The surface this antibody covers is a patch of helix and loop, where a proline-containing loop lies beside a helix carrying both hydrophobic and charged side chains. It belongs to a bacterial homolog of stage 0 sporulation protein A.

Here is the target: MENKTVLIVDDDEEIQKLLSVFIKKLGYRAETRTNAIRAKEWLSSNRPILMLIDIMLPDATGIELCQWLNSQEDLKNIPVIHMSALTDEIAQEDSLLSGARDFISKPFDFKILKKKIENLVKEER

And here is the starting Fv: VH: QVQLVQSGAEVKKPGASVKVSCETSGYSLTDSVTSWVRQAPGHGLEWMGWINPAFGRTNYAQKLQGRVTMTTDTSTSTAYMELRSLRSDDTAVYYCARSTRDDFYLAYWGQGTLVTVSS VL: DIQMTQSPSSVSASVGDRVTITCRASQGISKGLAWFQHKPGKAPKLLIYAASKLQSGVPSRFSGSGSGTDFTLTISSLQPEDFATYYCQQIYNYQRTFGQGTRLEIK

Co-folded model of the target and the binder:
């Protein structure tokens, strides 16, 4: 768990700070990016154990970013949790169809988020 | 160091199309989004749309949907905006604009292209 | 779409005055707001980004504040070169709409 990185892709600085503190308390490193282009750039030379991706990014949707990840042989197994202020079943279904492993609504319930992260990290071992 | 150079002024008749070019230097076309903004005489700035070539994503202003197409040519580092079925109220100065790699605030602007639509 | 409403539509002020222009979003946009200065015959110029951050090369008499729905551009001491139309723009969602503009006239 030390030396393992969670990549957070969200353009909201307050959300990035909140999630970074939370991820570090779980024993992971936190990396943050504000948009899909910068996330793609980081992934060209780095690998996270899990990604938290906001569905609404300024330059693409988190759905499109996840679709791109799923099309890449070396990135498709990275577990993704989509984050959204949208709570409807359509947003959740679109998230899963893109290849995301889970979905969480904003504002976060951190007990639920911890459980989702732990389940996905355990699956990957 | 970033420069955006637009094509020259154009005069068009109603019903025609116009395609404005925006050549970018000092920055990779795929490292940011290119936005298009226009201003009709006596009116405010109107956002028209943006294109993200890195993900094949476009987004157009609702009132222009179906009439506007934005494309890029990475081999020439040039973005294009095409507006079809021109009307007299499409007379405007058309700008391309770009952010830095880290955000999407429009820090860099082309010089503007006057498009006049008249019979 | 998110509507951006500027107030006032125009303002007339003297050199040295403090000028405040407001922009209200129809829904919360966090700090996803920019301010632009636009003079006739020139491209718009970015002044403020992320609601409050000063763009490089912009005089420090310009400042921005706000979060959520209510935003303010302030010019602390108006100069003759500040005659222009000022626009806010939201970049919170994909429809990156501008406000209608505020025309600043030097009295």
């Amino acid at each position: 768990m030390e030396n393992k990185t969670v990549l957070i892709v969200d353009d909201d600085e307050e959300i990035q700070k909140l999630l970074s503190v939370f991820i570090k308390k779980l024993g992971y490193r936190a990396e943050t990016r504000t948009n899909a282009i910068r996330a793609k750039e980081w992934l060209s030379s780095n690998r996270p154990i899990l990604m938290l991706i906001d569905i609404m990014l300024p330059d693409a949707t988190g759905i499109e970013l996840c679709q791109w990840l799923n099309s890449q042989e070396d990135l498709k197994n990275i577990p993704v949790i989509h984050m959204s202020a949208l709570t409807d079943e359509i947003a959740q279904e679109d998230s899963l169809l893109s290849g995301a492993r889970d979905f969480i609504s904003k504002p976060f319930d951190f007990k639920i988020l911890k459980k989702k992260i732990e389940n996905l990290v355990k699956e990957e071992r | 160091q970033v420069q955006l150079v637009q094509s020259g002024a154009e005069v068009k008749k109603p019903g025609a199309s116009v395609k404005v070019s925006c050549e970018t230097s000092g920055y990779s076309l795929t490292d940011s989004v290119t936005s298009w903004v226009r201003q009709a005489p006596g009116h405010g700035l109107e956002w028209m749309g943006w294109i993200n070539p890195a993900f094949g994503r476009t987004n157009y202003a609702q009132k222009l949907q179906g009439r506007v197409t934005m494309t890029t040519d990475t081999s020439t580092s040039t973005a294009y905006m095409e507006l079809r079925s021109l009307r007299s109220d499409d007379t405007a100065v058309y700008y391309c604009a770009r952010s830095t790699r880290d955000d999407f605030y429009l820090a860099y602007w082309g010089q503007g292209t006057l498009v006049t639509v008249s019979s | 779409d998110i509507q951006m409403t500027q107030s006032p539509s125009s303002v007339s002020a003297s050199v040295g005055d403090r000028v405040t222009i407001t922009c209200r979003a129809s829904q919360g946009i966090s700090k996803g707001l920019a301010w632009f200065q636009h003079k006739p015959g020139k491209a718009p110029k970015l002044l403020i980004y992320a609601a409050s951050k000063l763009q490089s090369g912009v005089p420090s008499r310009f400042s921005g504040s706000g979060s959520g729905t209510d935003f303010t551009l302030t010019i602390s001491s108006l100069q003759p070169e500040d005659f222009a139309t000022y626009y806010c723009q939201q970049i919170y969602n994909y429809q990156r709409t501008f406000g209608q503009g505020t025309r600043l006239e030097i009295k």

Every structure and effect I describe comes from a computed prediction of the interface, not a measurement. Binder residues are marked HC or LC, for heavy or light chain, and numbered sequentially along each chain. Unmarked residues belong to the target. The parent is always the best design so far.

At the start, HC Phe55 nestles among Ala36, Ile37, Lys40, Ala60, Leu65 and Trp68. LC Tyr94 lies along the loop from Met56 to Thr61, and salt bridges reach Glu13, Arg38, Glu41 and Glu64.

Swapping HC arginine 101 to lysine and LC tyrosine 94 to lysine is predicted to leave a much weaker binder. In the parent, HC Arg101 pairs with Glu41, while LC Tyr94 packs against Met56, Pro58 and Thr61 and hydrogen bonds to the loop's backbone. The variant has no reliable bound structure. Lysine keeps arginine's charge but cannot mimic an aromatic ring, so I suspect the tyrosine, although the pair cannot be separated.

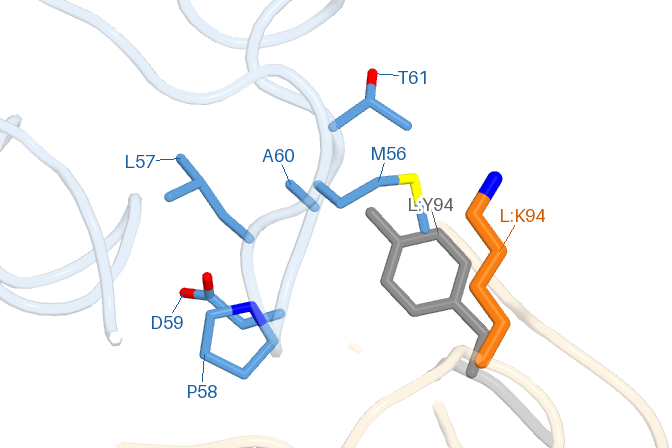
LC tyrosine 94 to lysine, overlaid on the parent's pose by Met56 through Thr61, with the old side chain gray, the new one orange and target residues blue. Dashes in these pictures mark polar contacts in a single prediction; some don't hold up in repeat predictions, and the text doesn't count them.

The short version for HC aspartate 102 to glycine with LC arginine 96 to alanine: likely much worse binding. HC Asp102 offers a salt bridge to Arg38 and a backbone hydrogen bond to Thr34, and LC Arg96 bonds to the backbone of Pro58. The model cannot place this variant with confidence, plausibly because both charged side chains are stripped away.

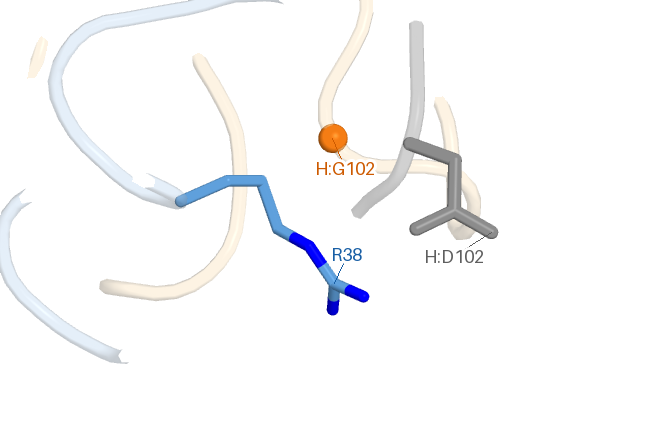
HC aspartate 102 to glycine, overlaid on the parent's pose near Arg38.

Changing HC glycine 56 to aspartate and HC arginine 101 to asparagine is predicted to stabilize the complex. HC position 56 makes no steady contact before or after. HC Asn101 gives up the Glu41 salt bridge and only grazes Arg38, but it no longer holds a positive charge beside that arginine. HC Asp31 also gains a backbone hydrogen bond to Arg38. Relief of repulsion may help, though neither substitution is isolated. This variant becomes the parent.

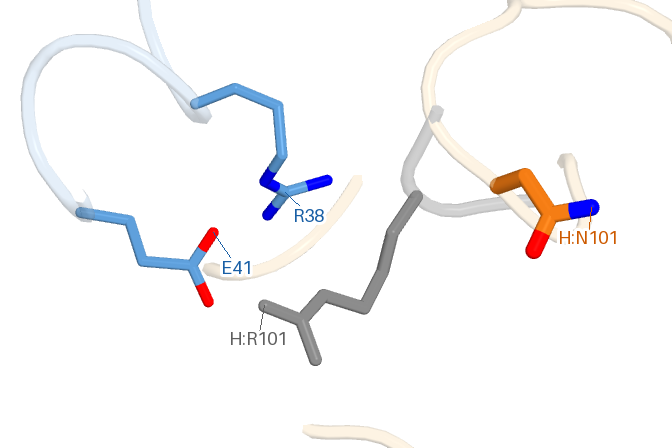
HC arginine 101 to asparagine, with Arg38 and Glu41.

With HC phenylalanine 104 to valine and LC glycine 32 to asparagine, the modelled interface is better than the parent's. The smaller valine keeps Pro58 and Asp59 but lets go of Asn35, and LC Asn32 brushes Asp11, where glycine had no steady contact. Elsewhere, HC Asn101 now packs against Arg38, and LC Tyr94 gains packing and a hydrogen bond at Thr61 relative to the parent. Perhaps less bulk lets the neighbors settle. We carry both substitutions forward.

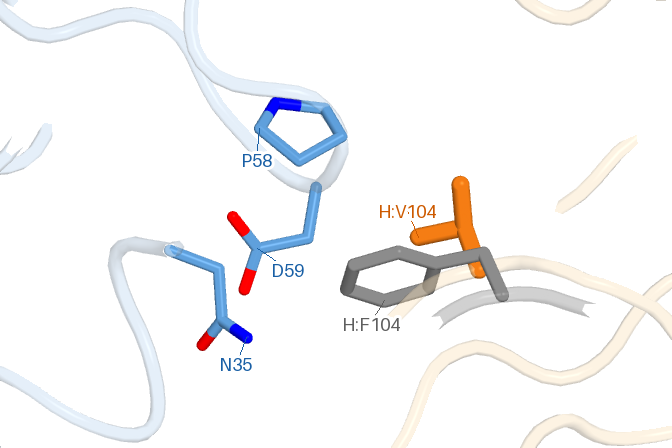
HC phenylalanine 104 to valine, with Asn35, Pro58 and Asp59.

Swapping HC asparagine 101 to tyrosine and HC aspartate 102 to leucine should give a far weaker binder, by prediction. In this parent, HC Asn101 rests on Arg38 and HC Asp102 makes backbone hydrogen bonds with Thr34 and Asn35. No dependable pose emerges for the variant. Bulkier, greasier side chains may suit this polar corner poorly.

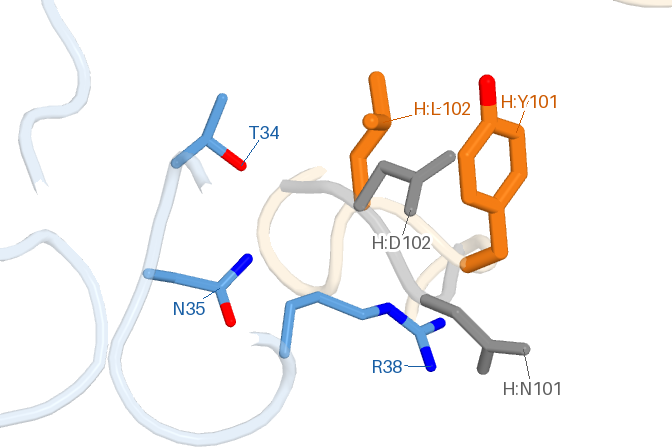
HC asparagine 101 to tyrosine and HC aspartate 102 to leucine, with Thr34, Asn35 and Arg38.

For HC serine 32 to asparagine with HC asparagine 52 to lysine, the short version is likely much poorer binding. HC Ser32 only skims Ile37, whereas HC Asn52 packs against it and hydrogen bonds to the backbone of Asp59. The variant's placement is uncertain. A long, charged lysine may not fit where a compact amide does.

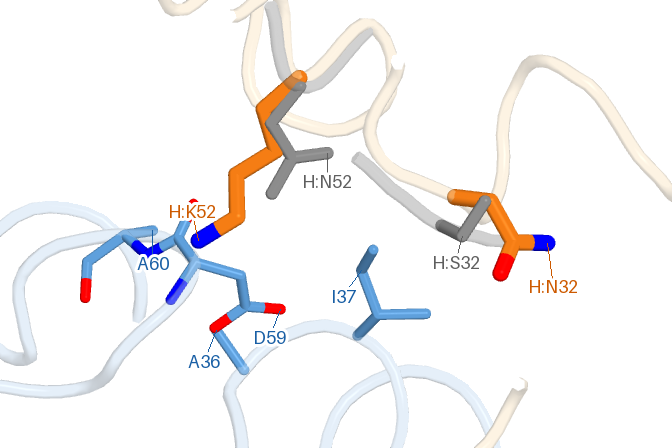
HC serine 32 to asparagine and HC asparagine 52 to lysine, overlaid on the parent's pose near Ala36, Ile37, Asp59 and Ala60.

Taking HC serine 32 to isoleucine and HC asparagine 101 to arginine makes for a more stable predicted complex. The isoleucine, like the serine, hardly reaches Ile37. The restored arginine keeps the packing on Arg38, recovers the Glu41 salt bridge and adds backbone hydrogen bonds with Asn35 and Arg38. HC Phe55 picks up Glu64, while HC Val104 loses Asp59.

Notice that both removing and restoring this arginine accompany a predicted gain. The like charge beside Arg38 is back, so its cost may depend on the surrounding contacts, or the partner substitutions may drive the gains. This is our new parent.

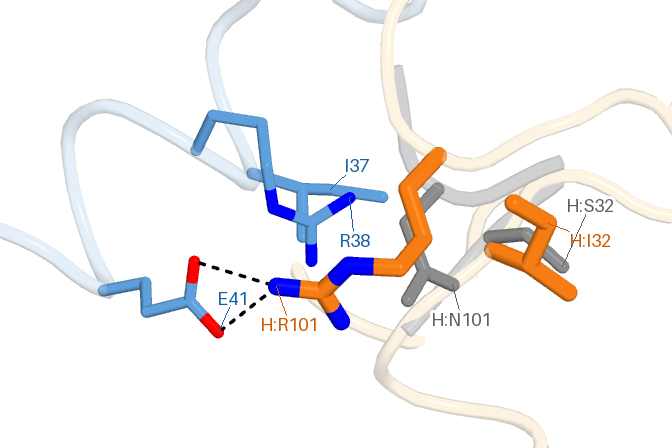
HC serine 32 to isoleucine and HC asparagine 101 to arginine, with Ile37, Arg38 and Glu41.

With HC isoleucine 32 to tryptophan and HC arginine 101 to glutamine, the interface is likely worse than the parent's. For all its size, tryptophan only brushes Ile37 and Arg38. Glutamine keeps the backbone bond to Arg38 but loses the packing there, the Asn35 bond and the Glu41 salt bridge. HC Phe55 slips off Glu64, and a new hydrogen bond from HC Asn52 to Asp59 apparently does not compensate.

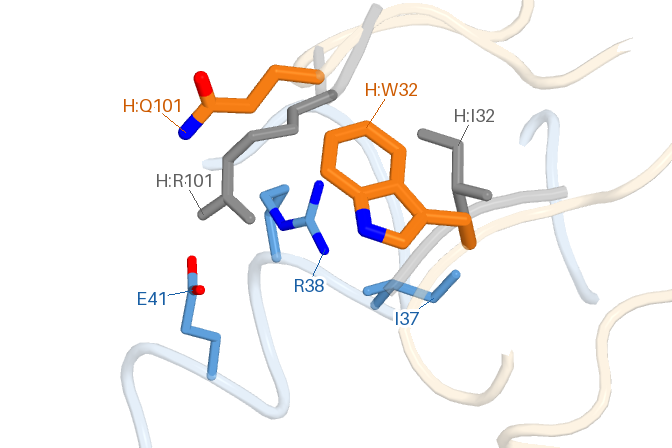
HC isoleucine 32 to tryptophan and HC arginine 101 to glutamine, with Ile37, Arg38 and Glu41.

Swapping HC phenylalanine 55 to tryptophan and LC tyrosine 94 to serine leaves a much weaker predicted binder, with no trustworthy pose. These are the parent's two broadly packed aromatics. Tryptophan may overfill the hollow by Ile37 and Leu65, and serine is probably too short to reproduce tyrosine's hold on the loop. Either could be responsible.

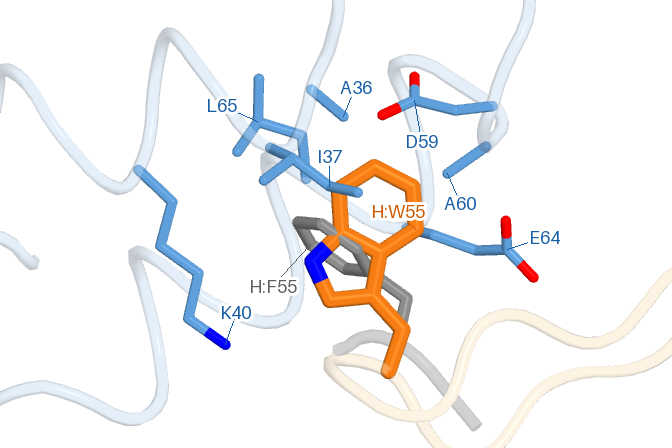
HC phenylalanine 55 to tryptophan, overlaid on the parent's pose among Ala36, Ile37, Lys40, Asp59, Ala60, Glu64 and Leu65.

In brief, HC valine 33 to tyrosine with HC aspartate 102 to glutamate likely means far worse binding. Locally, glutamate looks attractive: it keeps the Thr34 bond, adds one to Asn35, and both packs and forms a salt bridge with Arg38. But tyrosine loses valine's contact with Asp59, even as HC Val104 regains that residue. HC Asp31 and HC Arg101 lose their backbone bonds to Arg38, and HC Phe55 loses Glu64. A new salt bridge, it seems, need not pay for disturbed neighbors.

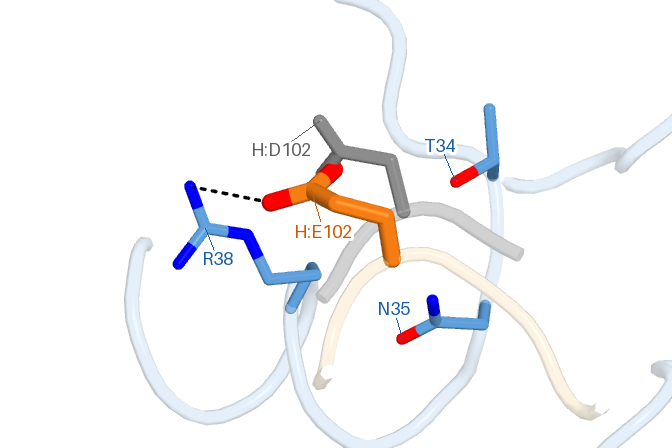
HC aspartate 102 to glutamate, with Thr34, Asn35 and Arg38.

Changing HC arginine 57 to asparagine and HC aspartate 102 to tyrosine strongly destabilizes the modelled complex. The parent has a salt bridge from HC Arg57 to Glu64, which neutral asparagine cannot make, and a backbone bond from HC Asp102 to Thr34, which a large ring might disturb. Without a credible pose, both remain inferences.

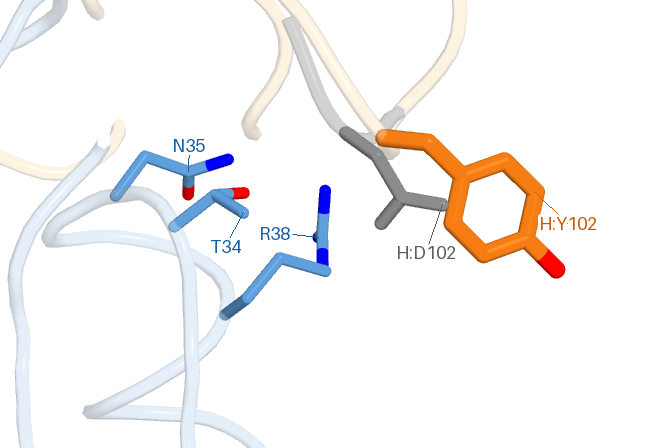
HC aspartate 102 to tyrosine, overlaid on the parent's pose near Thr34, Asn35 and Arg38.

For HC valine 33 to phenylalanine with LC tyrosine 94 to serine, the predicted interface falls far below the parent's. Both original residues lie against the same target loop, the valine at Asp59 and the tyrosine around Pro58. The variant finds no convincing position, perhaps through crowding at one spot and a gap at the other.

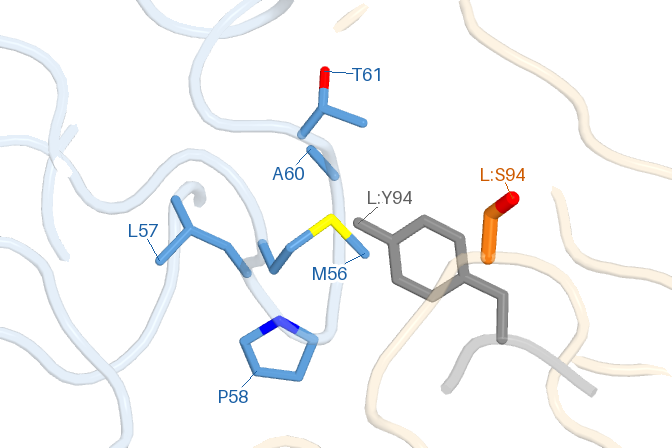
LC tyrosine 94 to serine, with Met56, Leu57, Pro58, Ala60 and Thr61.

Swapping HC arginine 101 to tyrosine and HC aspartate 102 to serine is expected to give a much weaker binder. Tyrosine retains the packing and backbone bond at Arg38, and serine retains the Thr34 bond. The Glu41 salt bridge and Asn35 bond go, as does HC Phe55's contact with Glu64. Since an earlier variant improved without that salt bridge, these losses don't fully explain so large a drop.

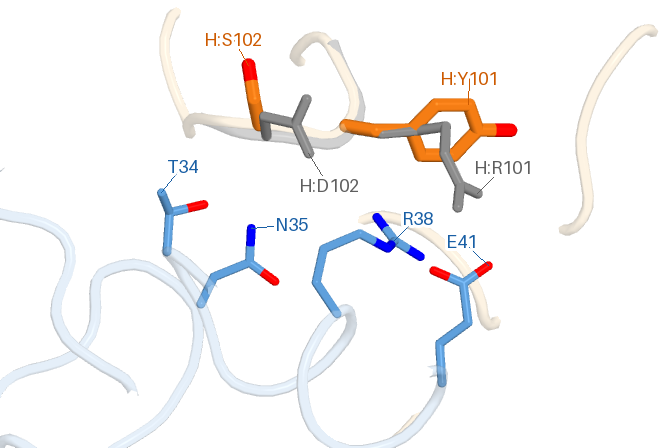
HC arginine 101 to tyrosine and HC aspartate 102 to serine, with Thr34, Asn35, Arg38 and Glu41.

The short version for HC threonine 30 to phenylalanine with LC asparagine 32 to glutamate: likely much worse binding. The original residues merely graze Ile37 and Asp11, respectively, yet the variant cannot be placed reliably. Glutamate might repel Asp11, but such light contacts explain little.

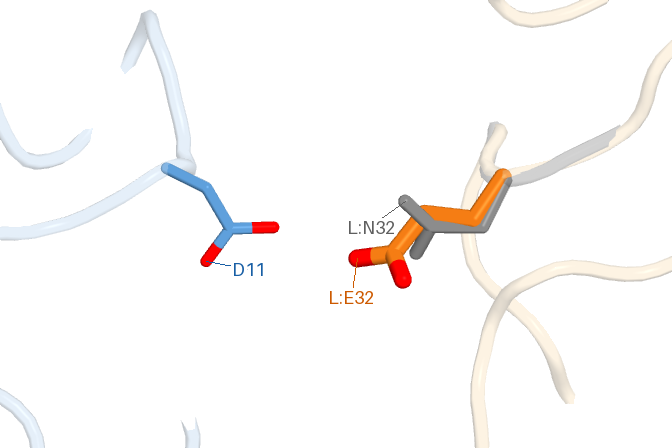
LC asparagine 32 to glutamate, overlaid on the parent's pose near Asp11.

So the best design is the parent that restored HC Arg101, with a confidently modelled interface and a predicted standing far above the start. It carries HC serine 32 to isoleucine, HC glycine 56 to aspartate, HC phenylalanine 104 to valine and LC glycine 32 to asparagine.

Its sequence is: VH: QVQLVQSGAEVKKPGASVKVSCETSGYSLTDIVTSWVRQAPGHGLEWMGWINPAFDRTNYAQKLQGRVTMTTDTSTSTAYMELRSLRSDDTAVYYCARSTRDDVYLAYWGQGTLVTVSS VL: DIQMTQSPSSVSASVGDRVTITCRASQGISKNLAWFQHKPGKAPKLLIYAASKLQSGVPSRFSGSGSGTDFTLTISSLQPEDFATYYCQQIYNYQRTFGQGTRLEIK

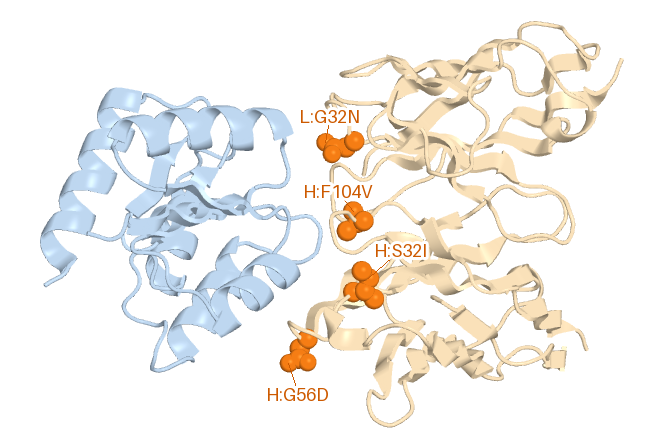
The whole final complex, with the target pale blue, the binder pale orange and side chains that differ from the start as orange spheres.

What does this target want? Bearing in mind that substitutions always came in pairs, the predictions favor two aromatic anchors: HC Phe55 in the hollow by Ile37, Leu65 and Trp68, and LC Tyr94 packing and hydrogen bonding along the Pro58 loop. Around that loop they favor compact side chains at HC Val33, HC Asn52 and HC Val104, alongside HC Trp50 and LC Arg96.

Positive charges meet the target's glutamates: HC Arg57 at Glu64, LC Lys53 at Glu13 and HC Arg101 at Glu41, though asparagine can also serve at HC 101. Aspartate is favored at HC 102, where every replacement came with a large predicted loss. The predictions argue against replacing either anchor, putting aromatics at HC 33 or HC 101, and, more tentatively, bringing negative charge up to Asp11.